A surface built largely from loops poses a mixed chemical problem. This site on the DNA polymerase III beta subunit sets exposed backbone and charged groups beside methionine, valine and proline, so a binder must cover nonpolar patches without leaving polar atoms stripped of water and unpaired. All structures and binding outcomes here come from computation, not measurement.

The target sequence is: MPESRKTTHDKGEVMKLKISKLLLEGALMFQARNDVRYYLNGICFMPDGRVAATDGHRAFIANKHDNKLTDNVIVSVSKSPLKRYSYAVLDTKTKMVTYHDELDVMVGAGICELIDGKFPDIDRVIPKQTSPAEQIGFNAKYLADVEKCAKLFNPKFESVRFELNGNTNAAVANLSSPTGEAAKIIVMPMRIG

The starting design, an 80-residue minibinder, is: MTREEERKVFAKGARAFLRFDLAQGSLFPETPEIRFLSFVKKGGKKYLSPGEKEYLLVQVEEGREFFREVFEEVLKEVKQ

The predicted pose of the binder on its target:
């Protein structure tokens, strides 16, 4: 059966997106679930190579994906049941995500879907300054998710440094991985008292 | 359900939301109504029964002005 040699890059399609395990699982930890703001119920691939997710109280912003995009693309992705894989491919046309190991062997599958909406301007939530705080409160679940994400990015390091901007503005934890991924986790504090 | 009973359920929902919303900071500007619907839909179960959650989701979608009236009364109460 002769295969047509139509170029795959000719499509300008957003139909297949590749994402590392770290970026995918990090984003899934921080995205909204079942929010009325439906565009938050997914992960955002940005043309500059960042992946972002937020539930409105915390955000995950990470580098990098290598997909060629001209605009933001929001995709909902079913929760992965797998502990071991290297990357995922999101096929928004077939609505299938496939999971692959480091030898490119497919080891699992799931469901994904494009979300037709406008993702918020994530750069506006990145603090531009720091300032001290004598005390700062956090939702403890949000701190647990920071720990999980930190261990995901680098299991050798268990410490997390927060950059504060007082006790009422967002705090930032910066993460990096041995494979070159980098992330900001942005967490709004919880008022003490 | 009588109007008084409805006000009590709405007020319970509004108090649960305001306890959360006044404490937990938000990254994006949104109207209080959108933040309330988000709160109830995503998870309000620490403060609301499953039946109360379902009722509030339906009634807020259908009767926004009534909710707004009760919400503003509770907001004034909580801010005292």
């Amino acid at each position: 059966m002769p295969e047509s040699r139509k170029t795959t890059h000719d499509k300008g399609e957003v139909m297949k997106l590749k994402i590392s395990k770290l970026l995918l699982e990090g984003a899934l930890m921080f995205q909204a679930r079942n929010d009325v703001r439906y565009y938050l119920n997914g992960i955002c691939f940005m043309p500059d190579g960042r992946v972002a997710a937020t539930d409105g109280h915390r955000a995950f912003i990470a580098n990098k994906h290598d997909n060629k995009l001209t605009d933001n693309v929001i995709v909902s992705v079913s929760k992965s049941p797998l502990k071991r894989y290297s990357y995922a491919v999101l096929d928004t046309k077939t609505k299938m995500v496939t999971y692959h190991d480091e030898l490119d062997v497919m080891v699992g599958a799931g469901i994904c879907e494009l979300i037709d909406g406008k993702f918020p301007d994530i750069d506006r939530v990145i603090p531009k300054q720091t300032s001290p705080a004598e005390q700062i409160g956090f939702n403890a679940k949000y701190l647990a998710d920071v720990e999980k994400c930190a261990k995901l990015f680098n299991p050798k390091f268990e410490s997390v440094r927060f950059e504060l901007n007082g006790n009422t503005n967002a705090a930032v934890a910066n993460l990096s991985s041995p494979t070159g991924e980098a992330a900001k986790i942005i967490v709004m504090p919880m008022r003490i008292g | 359900m009588t109007r008084e009973e409805e006000r009590k359920v709405f007020a319970k929902g509004a108090r649960a939301f305001l306890r959360f919303d006044l404490a937990q900071g938000s990254l994006f500007p949104e109207t209080p109504e959108i933040r309330f619907l988000s709160f109830v839909k995503k998870g309000g179960k620490k403060y609301l029964s499953p039946g109360e959650k379902e009722y509030l989701l339906v009634q807020v979608e259908e009767g926004r002005e009534f909710f707004r009236e009760v919400f503003e009364e509770v907001l004034k109460e909580v801010k005292q």

Each step mutates the template, meaning the best design so far, and is compared with it. Mutations always refer to the binder.

The first step is F28L+E30Y. The binder's Phe28 rests against the target's Thr54, Gly56, Pro120 and Val125, while its Glu30 forms a salt bridge with the target's Arg37. Predicted affinity hardly moves, and the template stays. Leu28 keeps Gly56 and Pro120 but trades the other partners for the target's Leu40, and Tyr30 lies against Arg37 and hydrogen-bonds to the target's Tyr39. Either both substitutions are tolerated or their effects cancel.

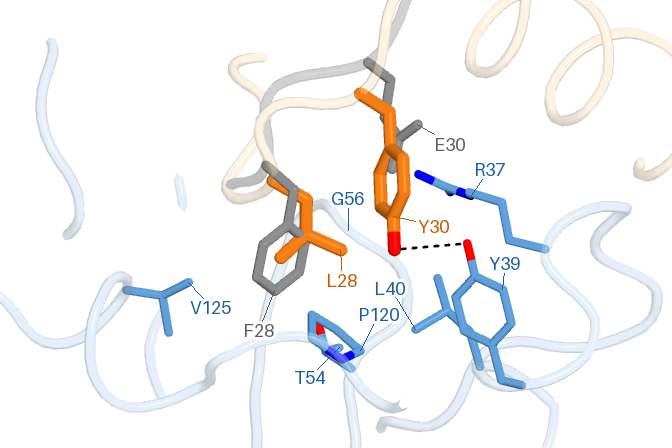
F28L+E30Y near the target's Arg37, Tyr39, Gly56 and Pro120, with old side chains gray, new ones orange and target residues blue. The close-ups each come from a single predicted structure, whose polar contacts are dashed; the text counts only contacts that most of the models share.

Q24A+I34L alters Gln24, which touches the target's His57, Tyr142 and Met190 and hydrogen-bonds to the Met188 backbone, and Ile34, which leans on the target's Arg37. Predicted affinity falls sharply, and the variant cannot be placed reliably. Alanine has neither glutamine's reach nor its amide, making it the likelier cause, though Leu34 may contribute.

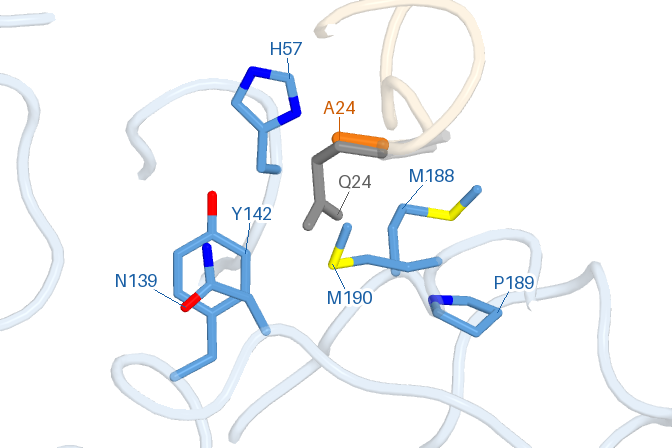
Q24A with the target's His57, Tyr142, Met188 and Met190.

In F20S+Q24Y, the same glutamine is replaced along with Phe20, which lies against the target's His57. The result is a steep fall in predicted affinity, again without a trustworthy model of the complex. Tyrosine may be too bulky for the glutamine's niche, while serine gives up an aromatic surface.

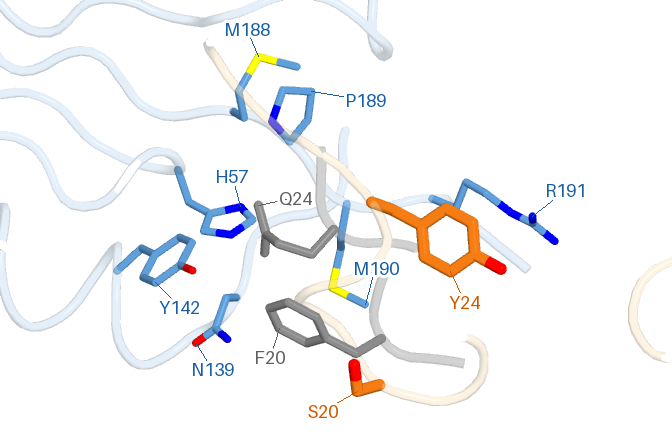
Q24Y and F20S near the target's His57, Tyr142, Met188 and Met190.

F20Y+E30I changes the phenylalanine beside the target's His57 and the glutamate paired with its Arg37. Predicted affinity rises, and this variant becomes the template. Tyr20 hydrogen-bonds to the target's Asn139 and covers Met190, whereas Ile30 only grazes Arg37 and His57. The hydroxyl plausibly anchors the ring, and an exposed salt bridge may be worth little in water, but neither mutation is tested alone.

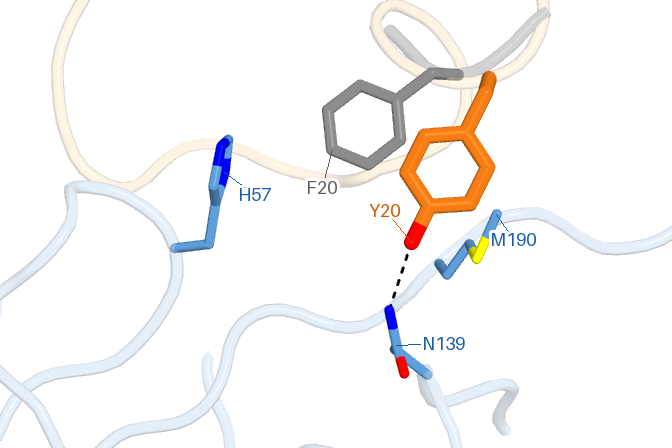
F20Y with the target's His57, Asn139 and Met190.

Next comes Q24N+G25N. Gln24 now hydrogen-bonds to the backbone of the target's Met188 and Pro189, and the backbone of Gly25 bonds to the target's His57 and Pro189. Predicted affinity drops a long way, and no dependable binding geometry emerges. Asparagine at 24 retains the amide but is a methylene shorter, perhaps too short to reach its partners; Asn25 could also be responsible.

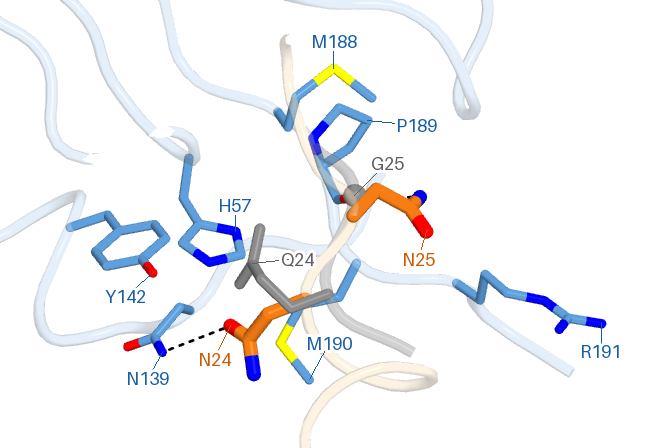
G25N and Q24N beside the target's His57, Met188 and Pro189.

A23K+G25L+E62K+G63D revisits that glycine and replaces Ala23, which touches the target's Met190 and pairs backbone to backbone with Arg191. The binder's Glu62 and Gly63 have no persistent target contact. With this set predicted affinity rises, and all four mutations enter the template. Leu25 preserves the glycine's backbone bonds while settling against the target's Thr168, Met188, Pro189 and Arg191. Lys23 keeps the backbone pairing, and positions 62 and 63 remain uninvolved. Newly buried nonpolar surface at 25 is the most natural explanation, although the credit belongs to the set.

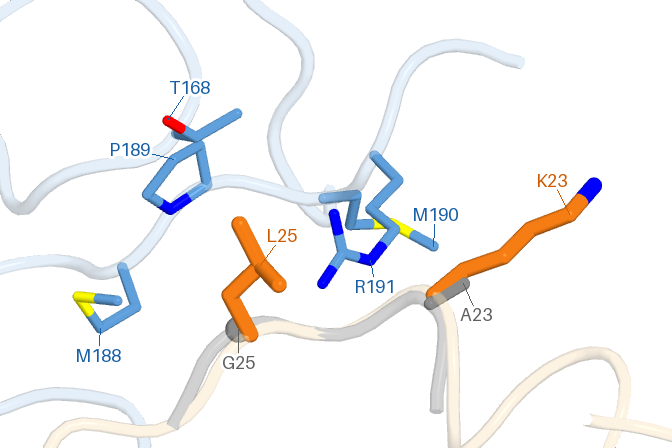
G25L and A23K with the target's Thr168, Met188, Pro189 and Arg191.

K23W+S26D acts on Lys23, with its backbone link to the target's Arg191, and Ser26, which now hydrogen-bonds to the target's His57. Predicted affinity falls heavily. There is no credible bound structure to inspect, but the indole may crowd the site, or the aspartate may bring a charge that is costly to bury.

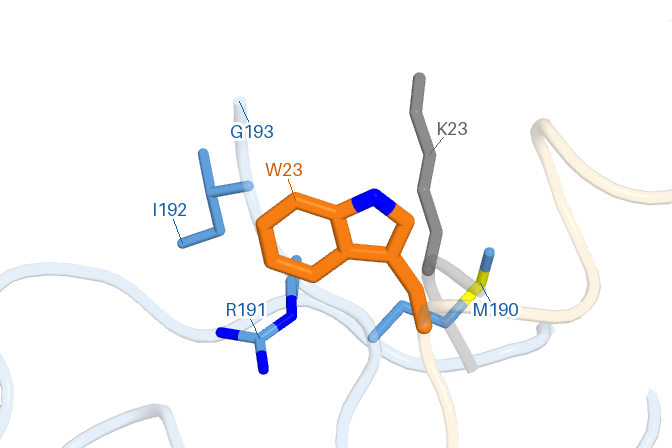
K23W, laid onto the earlier design's pose, near the target's Met190, Arg191 and Ile192.

K23R+L25D+F28A+K41R spans the interface. Besides the backbone-paired Lys23, it replaces Leu25 against the target's Met188 and Pro189, Phe28 against Pro120 and Val125, and Lys41 against Asn34 and Val36. Predicted affinity falls. Both arginines add hydrogen bonds to the target backbone, and Asp25 forms a salt bridge with the target's Arg191. However, Asp25 loses the leucine's backbone bonds and much of its packing, and Ala28 reaches only the target's Leu40. The new polar contacts apparently cannot repay these losses.

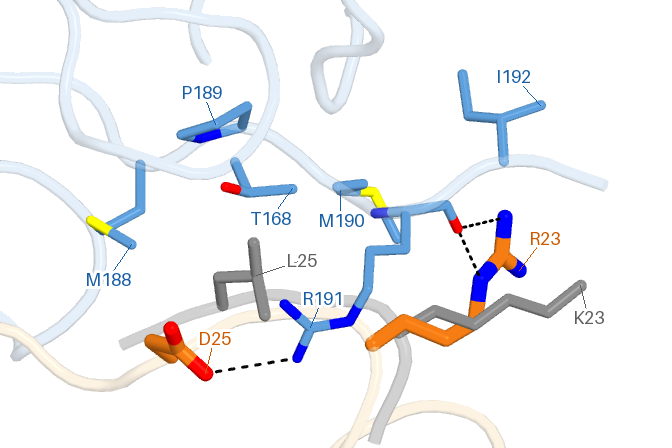
L25D and K23R with the target's Thr168, Met188, Pro189 and Arg191.

In I30E+K41L, Ile30 starts with only a glancing contact to the target's Arg37 and His57, while Lys41 hydrogen-bonds to the target's Asn34 and touches Val36. A large fall in predicted affinity follows. Glu30 restores the salt bridge to Arg37, and Leu41 lies along the target's Asn34, Asp35 and Val36, bonding to Asn34 through its backbone. The binder's Ser26 and Lys42 each lose a hydrogen bond. Removing a positive charge and adding a negative one may be unfavorable near Asp35, though the contacts do not fully explain so large a change.

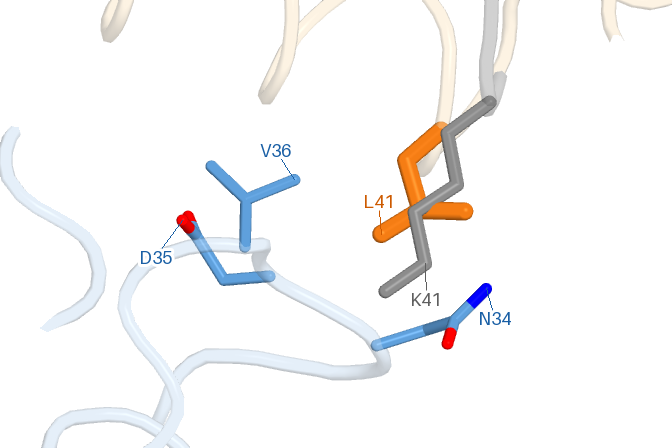
K41L beside the target's Asn34, Asp35 and Val36.

K23L+L37I exchanges the lysine paired with the target's Arg191 backbone and the leucine resting on the target's Val36. Here predicted affinity falls. Both new residues keep those contacts, but the binder's Lys41 loses its hydrogen bond and packing with the target's Asn34. Beta-branched isoleucine suits a helix less well than leucine and might shift this segment.

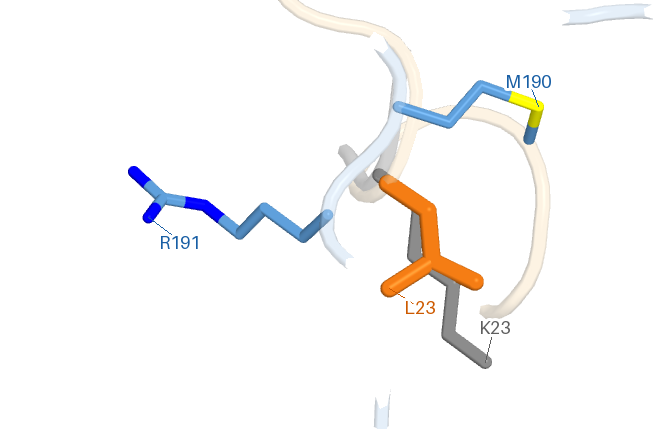
K23L with the target's Met190 and Arg191.

Q24H+L27V replaces the backbone-binding Gln24 together with Leu27, which nestles among the target's Gly56, His57, Arg58, Val125 and Met188 and shares a backbone hydrogen bond with Gly56. The pair lowers predicted affinity. His24 gives up the glutamine's backbone bonds and turns to the target's Asn139 and Met190, which the binder's Tyr20 no longer contacts. Val27 holds the Gly56 bond but falls short of His57 and Arg58. Competition between binder residues and an underfilled pocket are both plausible costs.

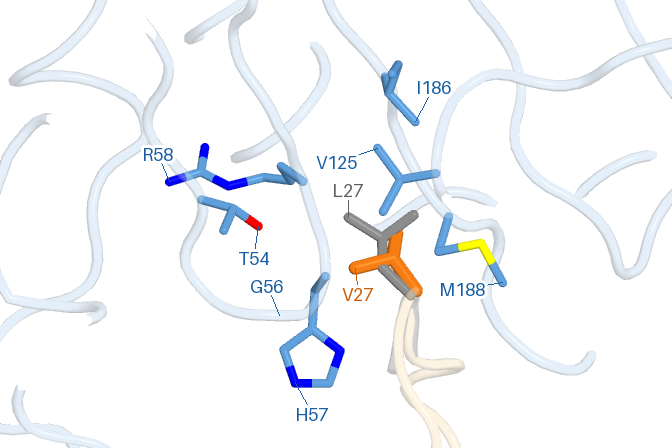
L27V among the target's Gly56, His57, Arg58, Val125 and Met188.

K23Q+L27Y changes that same enclosed leucine and the lysine at the target's Arg191. Predicted affinity falls markedly. Gln23 maintains the backbone pairing, and Tyr27 retains the leucine's partners while adding hydrogen bonds to the target's Thr54 and Arg58 backbone; the binder's Ser26 switches from His57 to the Gly56 backbone. The contacts alone do not account for the outcome. A large polar ring may strain a pocket better sized for leucine.

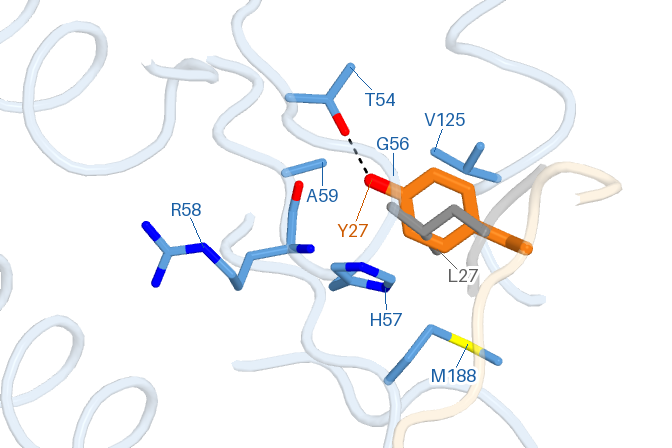
L27Y among the target's Thr54, Gly56, Arg58, Val125 and Met188.

K23N+S26N places asparagines where Lys23 pairs with the target's Arg191 and Ser26 bonds to its His57. Predicted affinity is essentially unchanged, so the template is kept. Both hydrogen bonds survive, and Asn23 adds packing against Arg191, while the binder's Gln24 slips off Tyr142 and Leu25 loses its bond to His57. Small neutral polar residues seem acceptable at these positions.

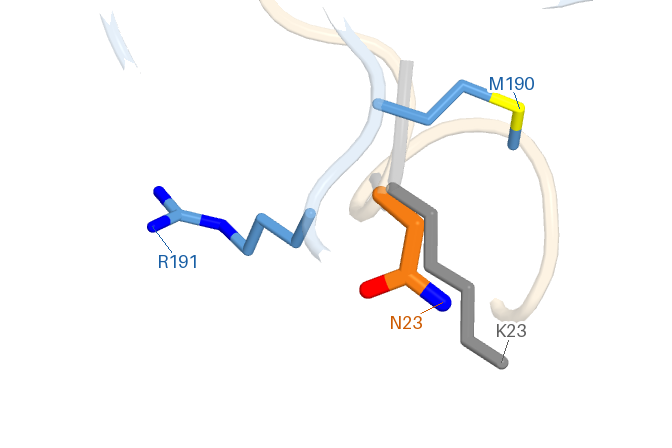
K23N with the target's Met190 and Arg191.

L37W+G44M replaces Leu37, on the target's Val36, and Gly44, a helical residue with no lasting target contact. Predicted affinity rises, and both mutations are carried forward. Trp37 also rests on Val36, Met44 stays clear of the target, and the binder's Lys42 gains a salt bridge to the target's Asp35. The indole may cover the valine more fully, or methionine may steady the helix better than flexible glycine; the step cannot separate these effects.

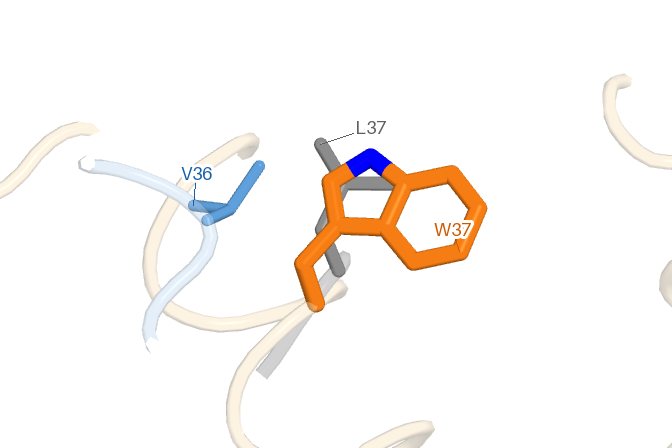
L37W against the target's Val36.

D21K+S38I+E54R+K76E changes four binder residues, none in sustained contact with the target. Predicted affinity falls, leaving the template as it was. Lys21 brushes the target's His57, Ile38 brushes Asp35, Val36 and Arg37, and the other two make no steady contact. The salt bridge from the binder's Lys42 to Asp35 disappears, possibly because the nearby isoleucine disturbs it, though the charge reversals could matter too.

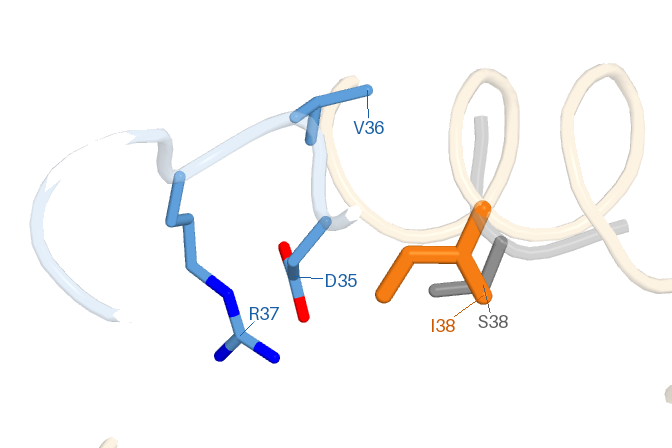
S38I near the target's Asp35, Val36 and Arg37.

The best design overall combines F20Y+A23K+G25L+E30I+L37W+G44M+E62K+G63D. Its predicted affinity is far above that of the starting design, and its interface is modelled with confidence.

Its sequence is: MTREEERKVFAKGARAFLRYDLKQLSLFPITPEIRFWSFVKKGMKKYLSPGEKEYLLVQVEKDREFFREVFEEVLKEVKQ

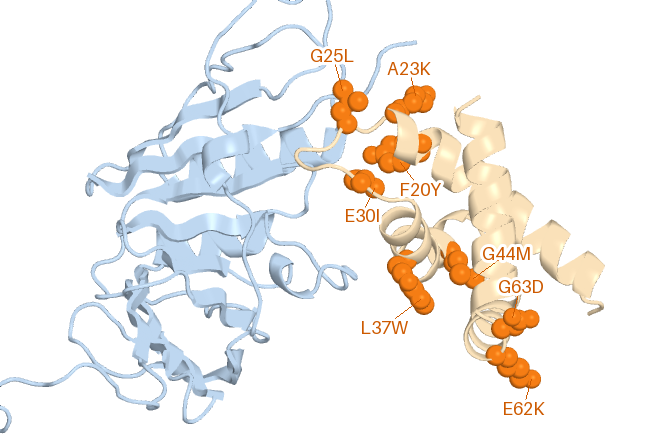
The whole final complex, with the target pale blue, the binder pale orange and side chains that differ from the start as orange spheres.

The predictions favor a binder whose residues 23 to 28 combine backbone pairing with closely fitted side chains. Positions 23, 25 and 27 bond to the backbone of the target's Arg191, Pro189 and Gly56, respectively. Position 24 calls for glutamine, whose amide reaches the target's Met188 and Pro189 backbone, and position 27 for leucine; every variant replacing either fares worse. Leucine at 25 and phenylalanine, or perhaps leucine, at 28 cover nonpolar surface. Lysine or asparagine suits 23, and serine or asparagine at 26 can bond to the target's His57. Around this core, the favored design has tyrosine at 20 for the target's Asn139 and Met190, tryptophan at 37 for Val36, and lysines at 41 and 42 for Asn34 and Asp35.

With the caution that mutations always come in groups, the predictions argue against shrinking or enlarging residues 24 and 27, cutting 28 down to alanine, placing acids at 25, 26 or 30, and putting branched hydrophobic residues at 38 or 41. An added hydrogen bond or salt bridge is no guarantee of higher predicted affinity when it comes at the expense of fit.